Designing a nanobody against a Sphingopyxis Rap1a domain protein

The target is a Rap1a immunity protein domain-containing protein from Sphingopyxis.

Target sequence: MSVAAFLARAASVERLGPLALATPQGHRLKSEVIAAGKRYKARIDAQRKAGRKTTSCPPETGTLTPDQWLAHLRSYPAAARRSVSINTAFDALMKKRYPCPA

Starting nanobody, numbered sequentially along the chain: QVQLQESGGGLVQPGGSLRLSCAASGFFFDFTAMYWVRQAPEKGLEWVSTIRPFIDKTKYADSVKGRFTVSRDNAKNTLYLQMNSLKPEDAAQYYCAKNTDRPGSTDLAYRGQGTQVTVSS

All structures and binding effects here are model predictions, not experimental findings.

1. Which is predicted to bind more tightly, the starting nanobody or its mutant with F27Q and F28L? The starting nanobody, by far, so it serves as the running best. In its CDR1 loop, Phe27 rests on target Thr65, while Phe28 lies against target Val33, Leu64, Thr65, Pro66 and Trp69. The mutant has no reliable bound structure. Glutamine and leucine may cover this surface less well than two aromatic rings, though their effects cannot be separated.

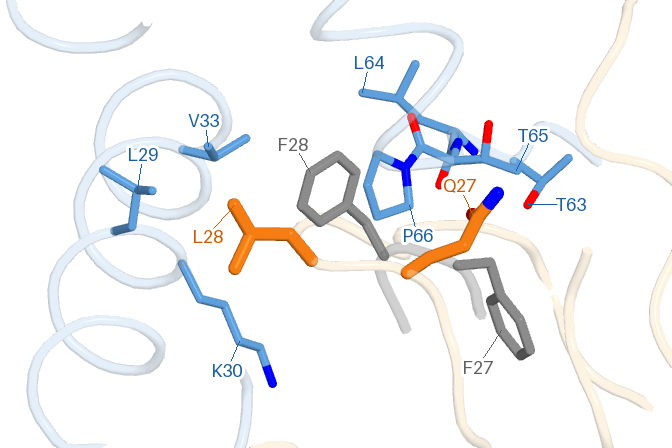
F27Q and F28L laid onto the earlier pose near target Val33, Leu64, Thr65 and Pro66, with old side chains gray, new ones orange and target residues blue. The close-ups each come from a single predicted structure, whose polar contacts are dashed; only those that persist from model to model count as bonds in the text.

2. How does D30V affect the computed favourability of binding? It falls sharply. Asp30 in CDR1 forms a salt bridge with target Lys30 and touches target Ile34. Valine has no charge to pair with lysine, and its branching may also disturb the loop, but the mutant cannot be placed on the target with enough certainty to tell.

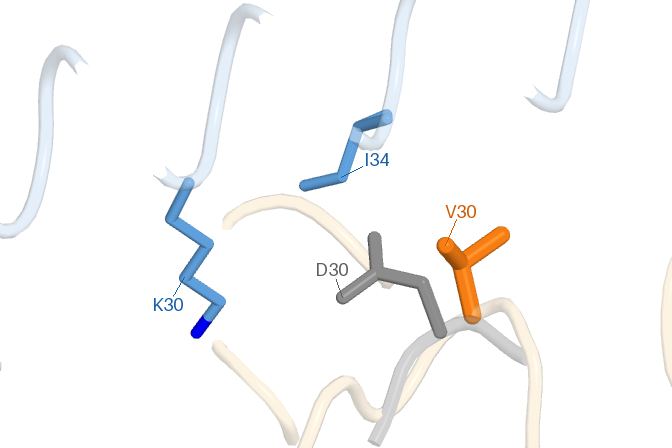
D30V beside target Lys30 and Ile34.

3. What do A33G and I55L do to predicted affinity? They leave it about the same, and neither is kept. In CDR1, glycine gives up alanine's packing against target Thr61 but retains the backbone hydrogen bond to target Gly62, which needs no side chain. CDR2 position 55 only grazes target Lys41 either way. New hydrogen bonds from binder Tyr35 and Lys98 may offset the loss of polar contacts with target Lys30.

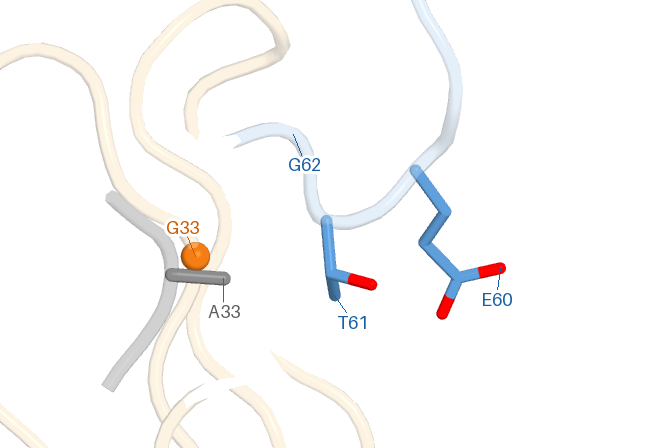
A33G beside target Glu60, Thr61 and Gly62.

4. Compare the mutant carrying I55D and G104Y with the running best: which is modelled to bind more tightly? The mutant, which becomes the running best. Gly104 in CDR3 has no lasting contact, whereas tyrosine reaches target Pro59 and Tyr98, both good partners for an aromatic ring. Binder Asp55 stays at the fringe, so tyrosine is the likelier contributor, although the edits come together. Binder Asp101 gains contacts with target Thr65 and Gln68, while binder Asp30 loses its salt bridge.

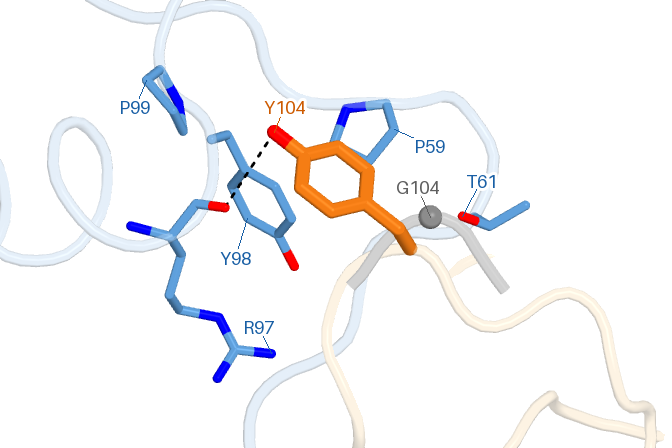
G104Y near target Pro59, Arg97 and Tyr98.

5. How is the predicted favourability of binding affected by T32L and D101N? It drops steeply. Thr32 in CDR1 packs against target Thr63 and hydrogen-bonds to it, and Asp101 in CDR3 contacts target Thr65 and Gln68. Leucine replaces a hydroxyl with nonpolar bulk, and asparagine removes a charge. Either could be costly, and the mutant yields no dependable structure to inspect.

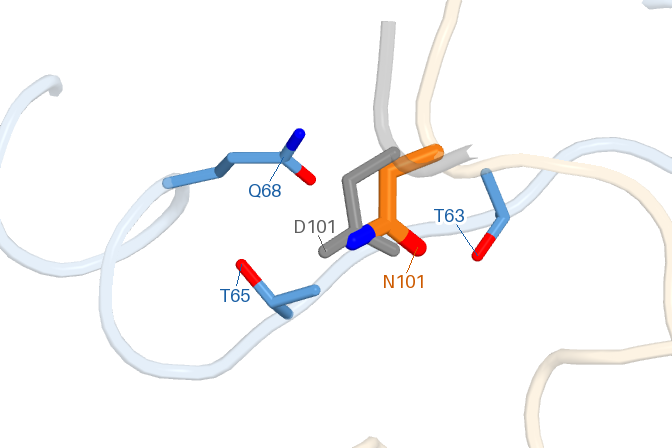
D101N near target Thr63, Thr65 and Gln68.

6. What do N99S and T100G do to expected affinity? They raise it greatly, and both join the running best. Asn99 in CDR3 hydrogen-bonds to the backbone of target Thr61, whereas serine only brushes the target. Binder position 100 hardly meets target Thr63 before or after. Neighbouring binder Lys98, however, gains packing and a hydrogen bond with that threonine. The smaller residues may let the loop settle more comfortably.

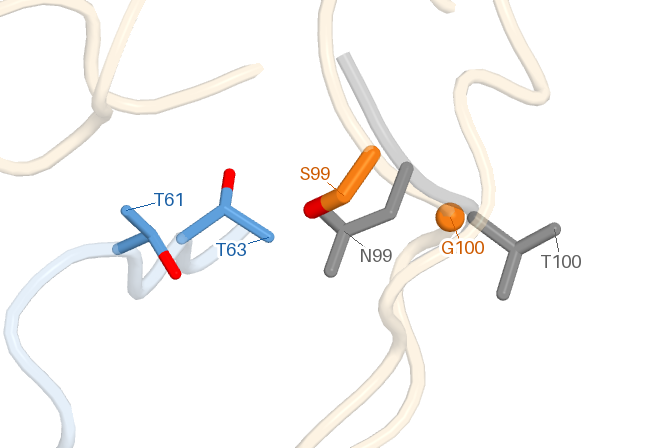
N99S and T100G beside target Thr61 and Thr63.

7. Which should hold the target more tightly, the running best or the mutant with D30V and R102G? The running best, by a wide predicted margin. Binder Val30 makes less contact with target Ile34 than aspartate does, and framework Asn77 loses its hydrogen bond to target Lys30. Arg102 in CDR3 and its replacement both make only glancing contacts. Since D30V is also costly alone, it plausibly contributes, even though Asp30 now has no salt bridge to lose.

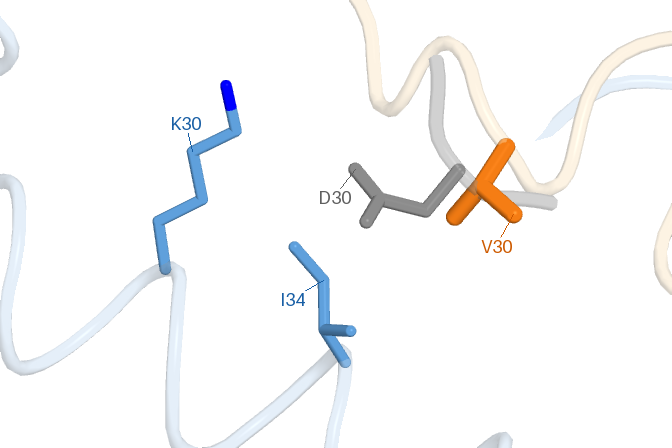
D30V near target Lys30 and Ile34.

8. How does the modelled favourability of binding respond to P53K? It goes up, and the edit is carried forward. Pro53 in CDR2 scarcely reaches target Glu60. Lysine packs against target Thr61 and hydrogen-bonds to its backbone, suggesting that a long, flexible hydrogen-bond donor suits this loop. Binder Phe54 also gains contact with target Gly37, although binder Tyr104 no longer rests on target Pro59.

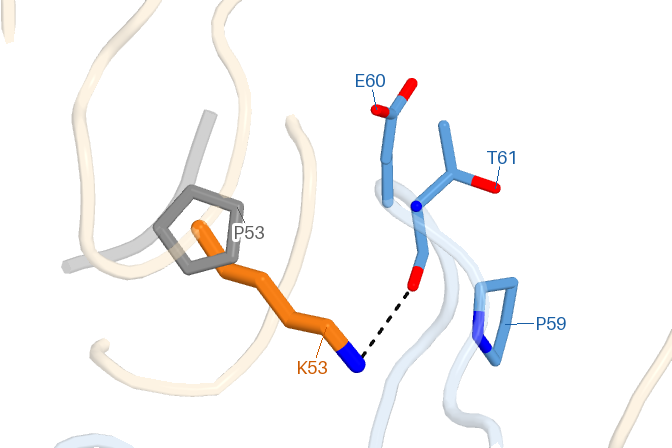
P53K beside target Pro59, Glu60 and Thr61.

9. What do G26Q and K53T do to predicted affinity? They lower it greatly, and the running best stands. Position 26 in CDR1 is peripheral as either residue. Binder Thr53 trades lysine's contacts with target Thr61 for hydrogen bonds to the backbone of target Glu60 and Gly62, so new hydrogen bonds do not guarantee a gain. The cost may lie in losing lysine's reach, glycine's backbone freedom or both.

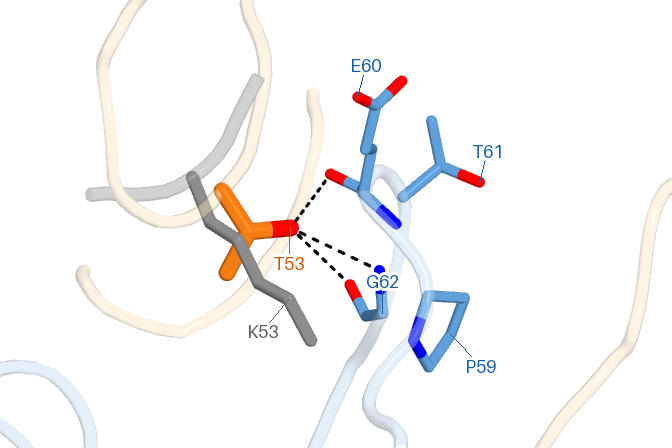
K53T beside target Glu60, Thr61 and Gly62.

10. Set the mutant with R102D and P103K against the running best: which is computed to bind more tightly? The running best, by a long way. Pro103 in CDR3 nestles against target Arg97 and Tyr98, while lysine meets target Pro59 instead. Binder position 102 reverses its charge but remains marginal, and binder Asp101 loses its backbone hydrogen bonds to target Gln68 and Arg97. Together the edits appear to shift CDR3 out of its seat.

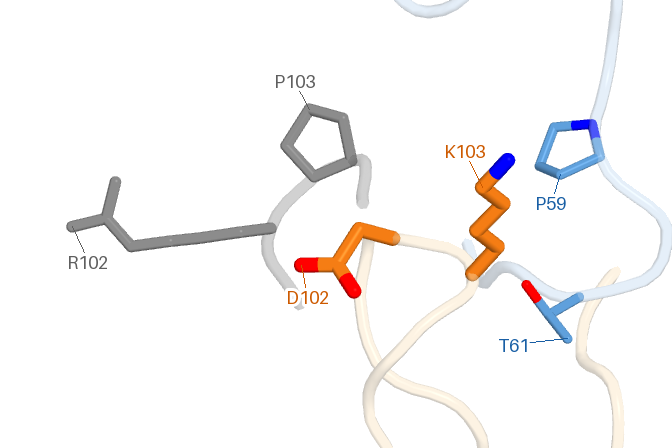
R102D and P103K near target Pro59 and Thr61, with the old binder laid onto the new pose.

11. How do D30I and Y104H affect the expected favourability of binding? It declines sharply. Binder Ile30 preserves the packing against target Ile34, though binder Asn77 again loses its bond to target Lys30. In CDR3, the smaller, more polar histidine makes no sustained contact, whereas tyrosine lies against target Tyr98. That lost packing is a plausible cause, but either edit may contribute.

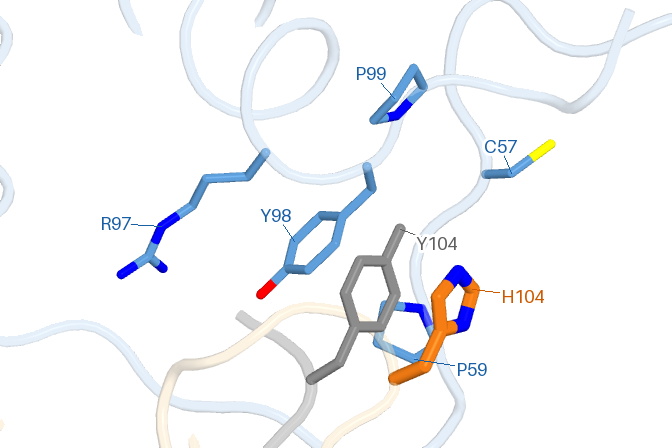
Y104H near target Pro59, Arg97 and Tyr98.

12. What does S99N do to modelled affinity? It lowers it, so serine stays. Restoring asparagine while keeping binder Gly100 isolates position 99 and indicates that serine itself helps in this CDR3. Both residues only skim target Gly62 and Thr63, and binder Tyr104 even regains contact with target Pro59, so the contacts do not explain the decline.

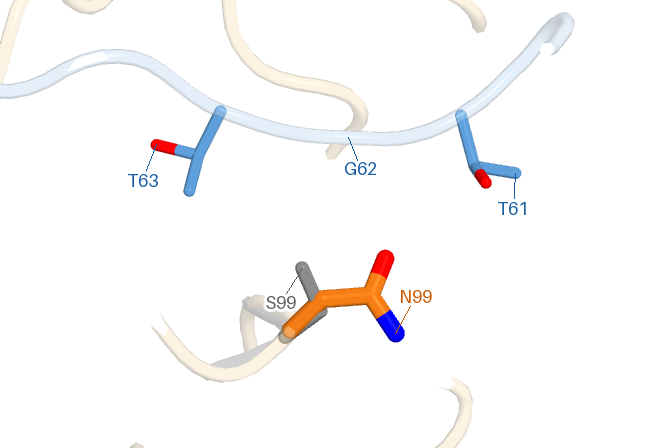
S99N beside target Thr61, Gly62 and Thr63.

13. Between the running best and the mutant with F27R and T32A, which is the tighter predicted binder? The running best, by far. In its CDR1, Phe27 only lightly touches the target stretch from Thr63 to Pro66, while Thr32 still hydrogen-bonds to target Thr63. Alanine lacks threonine's hydroxyl, and arginine puts a charge in place of a nonpolar ring. No trustworthy bound arrangement emerges, and each edit's share of the loss is unknown.

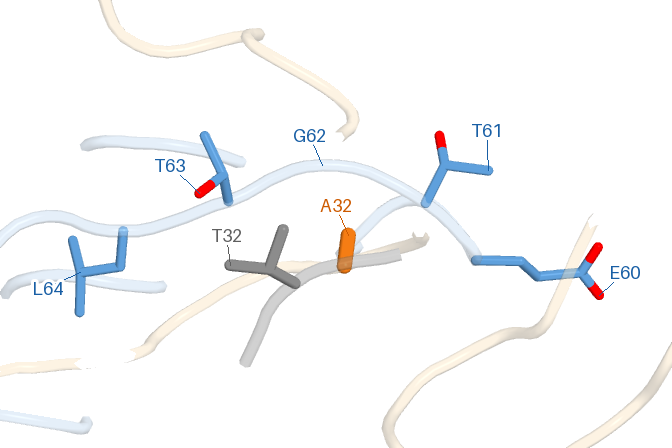
T32A laid onto the earlier pose near target Gly62, Thr63 and Leu64.

14. How is the computed favourability of binding changed by P103F? It goes down a great deal. Despite its size, phenylalanine finds no stable contact to replace proline's packing against target Arg97 and Tyr98. The losses spread along CDR3: binder Tyr104 leaves target Tyr98, and binder Asp101 loses its bond to target Gln68. Proline's constrained ring probably both fits the surface and positions its neighbours.

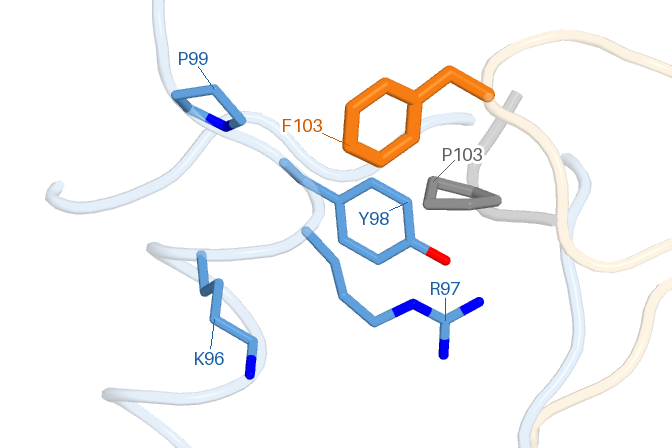
P103F near target Lys96, Arg97, Tyr98 and Pro99.

15. What does Y104G do to predicted affinity? It reduces it greatly. This reversal keeps binder Asp55, so it isolates the value of the CDR3 tyrosine. Glycine forms a backbone hydrogen bond to target Thr61 in place of the packing against target Tyr98, and binder Asp101 loses its bonds to target Gln68 and Arg97. The ring seems to help anchor the loop.

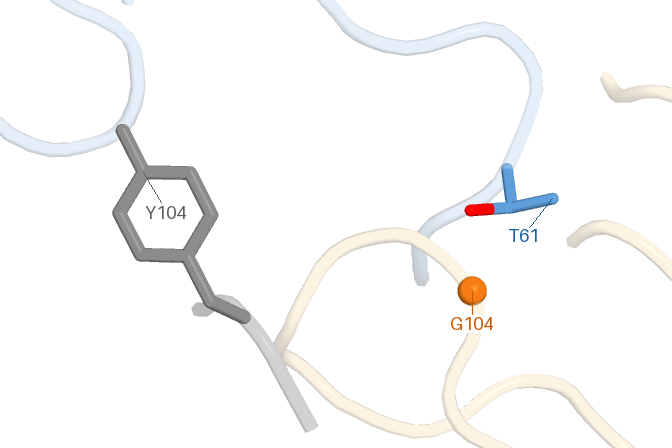
Y104G beside target Thr61, with the old binder laid onto the new pose.

16. Compare the Y104R mutant with the running best: which is expected to bind more tightly? The running best, by a large margin. Like glycine, binder Arg104 gives up target Tyr98 and bonds through its backbone to target Thr61. With histidine also missing that packing, the position appears to need more than bulk, most likely tyrosine's broad aromatic face.

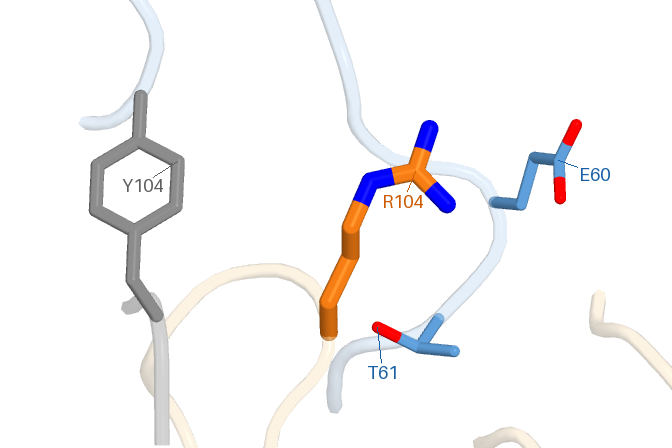
Y104R beside target Glu60 and Thr61.

17. How do F31M and A33T affect the predicted favourability of binding? It falls steeply, and neither is kept. Phe31 in CDR1 covers a hydrophobic patch formed by target Val33, Ile34, Gly37, Leu64 and Phe90, and methionine reaches all but Gly37. Binder Thr33 keeps the backbone bond to target Gly62 and adds a bond to the backbone of target Glu60, but binder Lys53 loses its packing against target Thr61. Looser filling of the patch or crowding by threonine could be responsible.

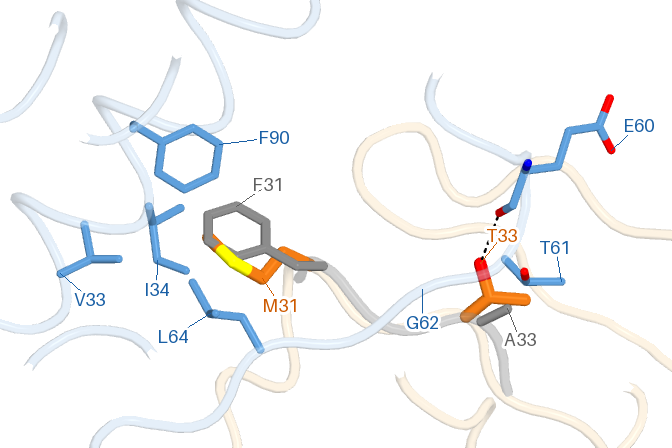
F31M and A33T near target Val33, Ile34, Glu60, Gly62, Leu64 and Phe90.

The best design overall is mutant 8, which carries P53K, I55D, N99S, T100G and G104Y. It is predicted to bind far better than the starting nanobody, and its interface is modelled with confidence.

Final sequence: QVQLQESGGGLVQPGGSLRLSCAASGFFFDFTAMYWVRQAPEKGLEWVSTIRKFDDKTKYADSVKGRFTVSRDNAKNTLYLQMNSLKPEDAAQYYCAKSGDRPYSTDLAYRGQGTQVTVSS

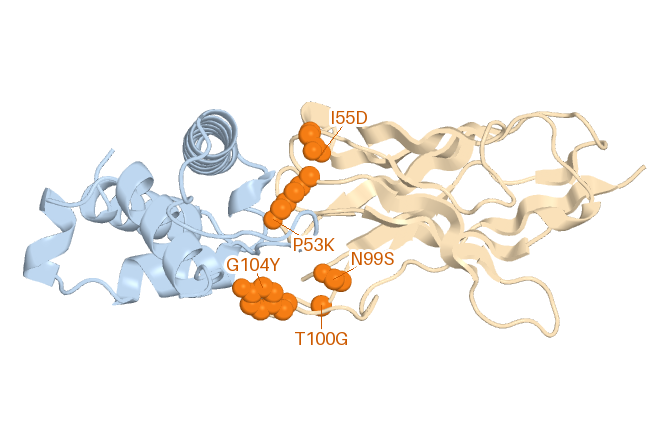
The whole final complex, with the target pale blue, the binder pale orange and side chains that differ from the start as orange spheres.

What does this target want from a binder? In CDR1, the predictions favour aromatic Phe28 and Phe31 against the hydrophobic surface around target Val33 and Leu64, aspartate at position 30, a small hydroxyl-bearing Thr32 beside target Thr63, and a small residue at 33 whose backbone pairs with target Gly62. Apart from position 30, these preferences rest on contacts and paired edits, so they are less certain.

In CDR2, they favour a long hydrogen-bond donor, Lys53, at target Thr61. Binder Arg52 pairs with target Glu60, and binder Phe54 lies against target Gly37 and Lys41, though neither is tested by an edit. In CDR3, they favour small Ser99, accompanied by Gly100, with rigid Pro103 and aromatic Tyr104 on the patch formed by target Arg97 and Tyr98. That arrangement leaves the backbone of binder Asp101 bonded to target Gln68 and Arg97.

The predictions argue against branched hydrophobic residues at binder position 30, asparagine at 99, and replacing Pro103 or Tyr104. They also caution against trading well-fitted packing for extra polar contacts, since several mutants gain hydrogen bonds or a salt bridge and are still expected to bind far more weakly.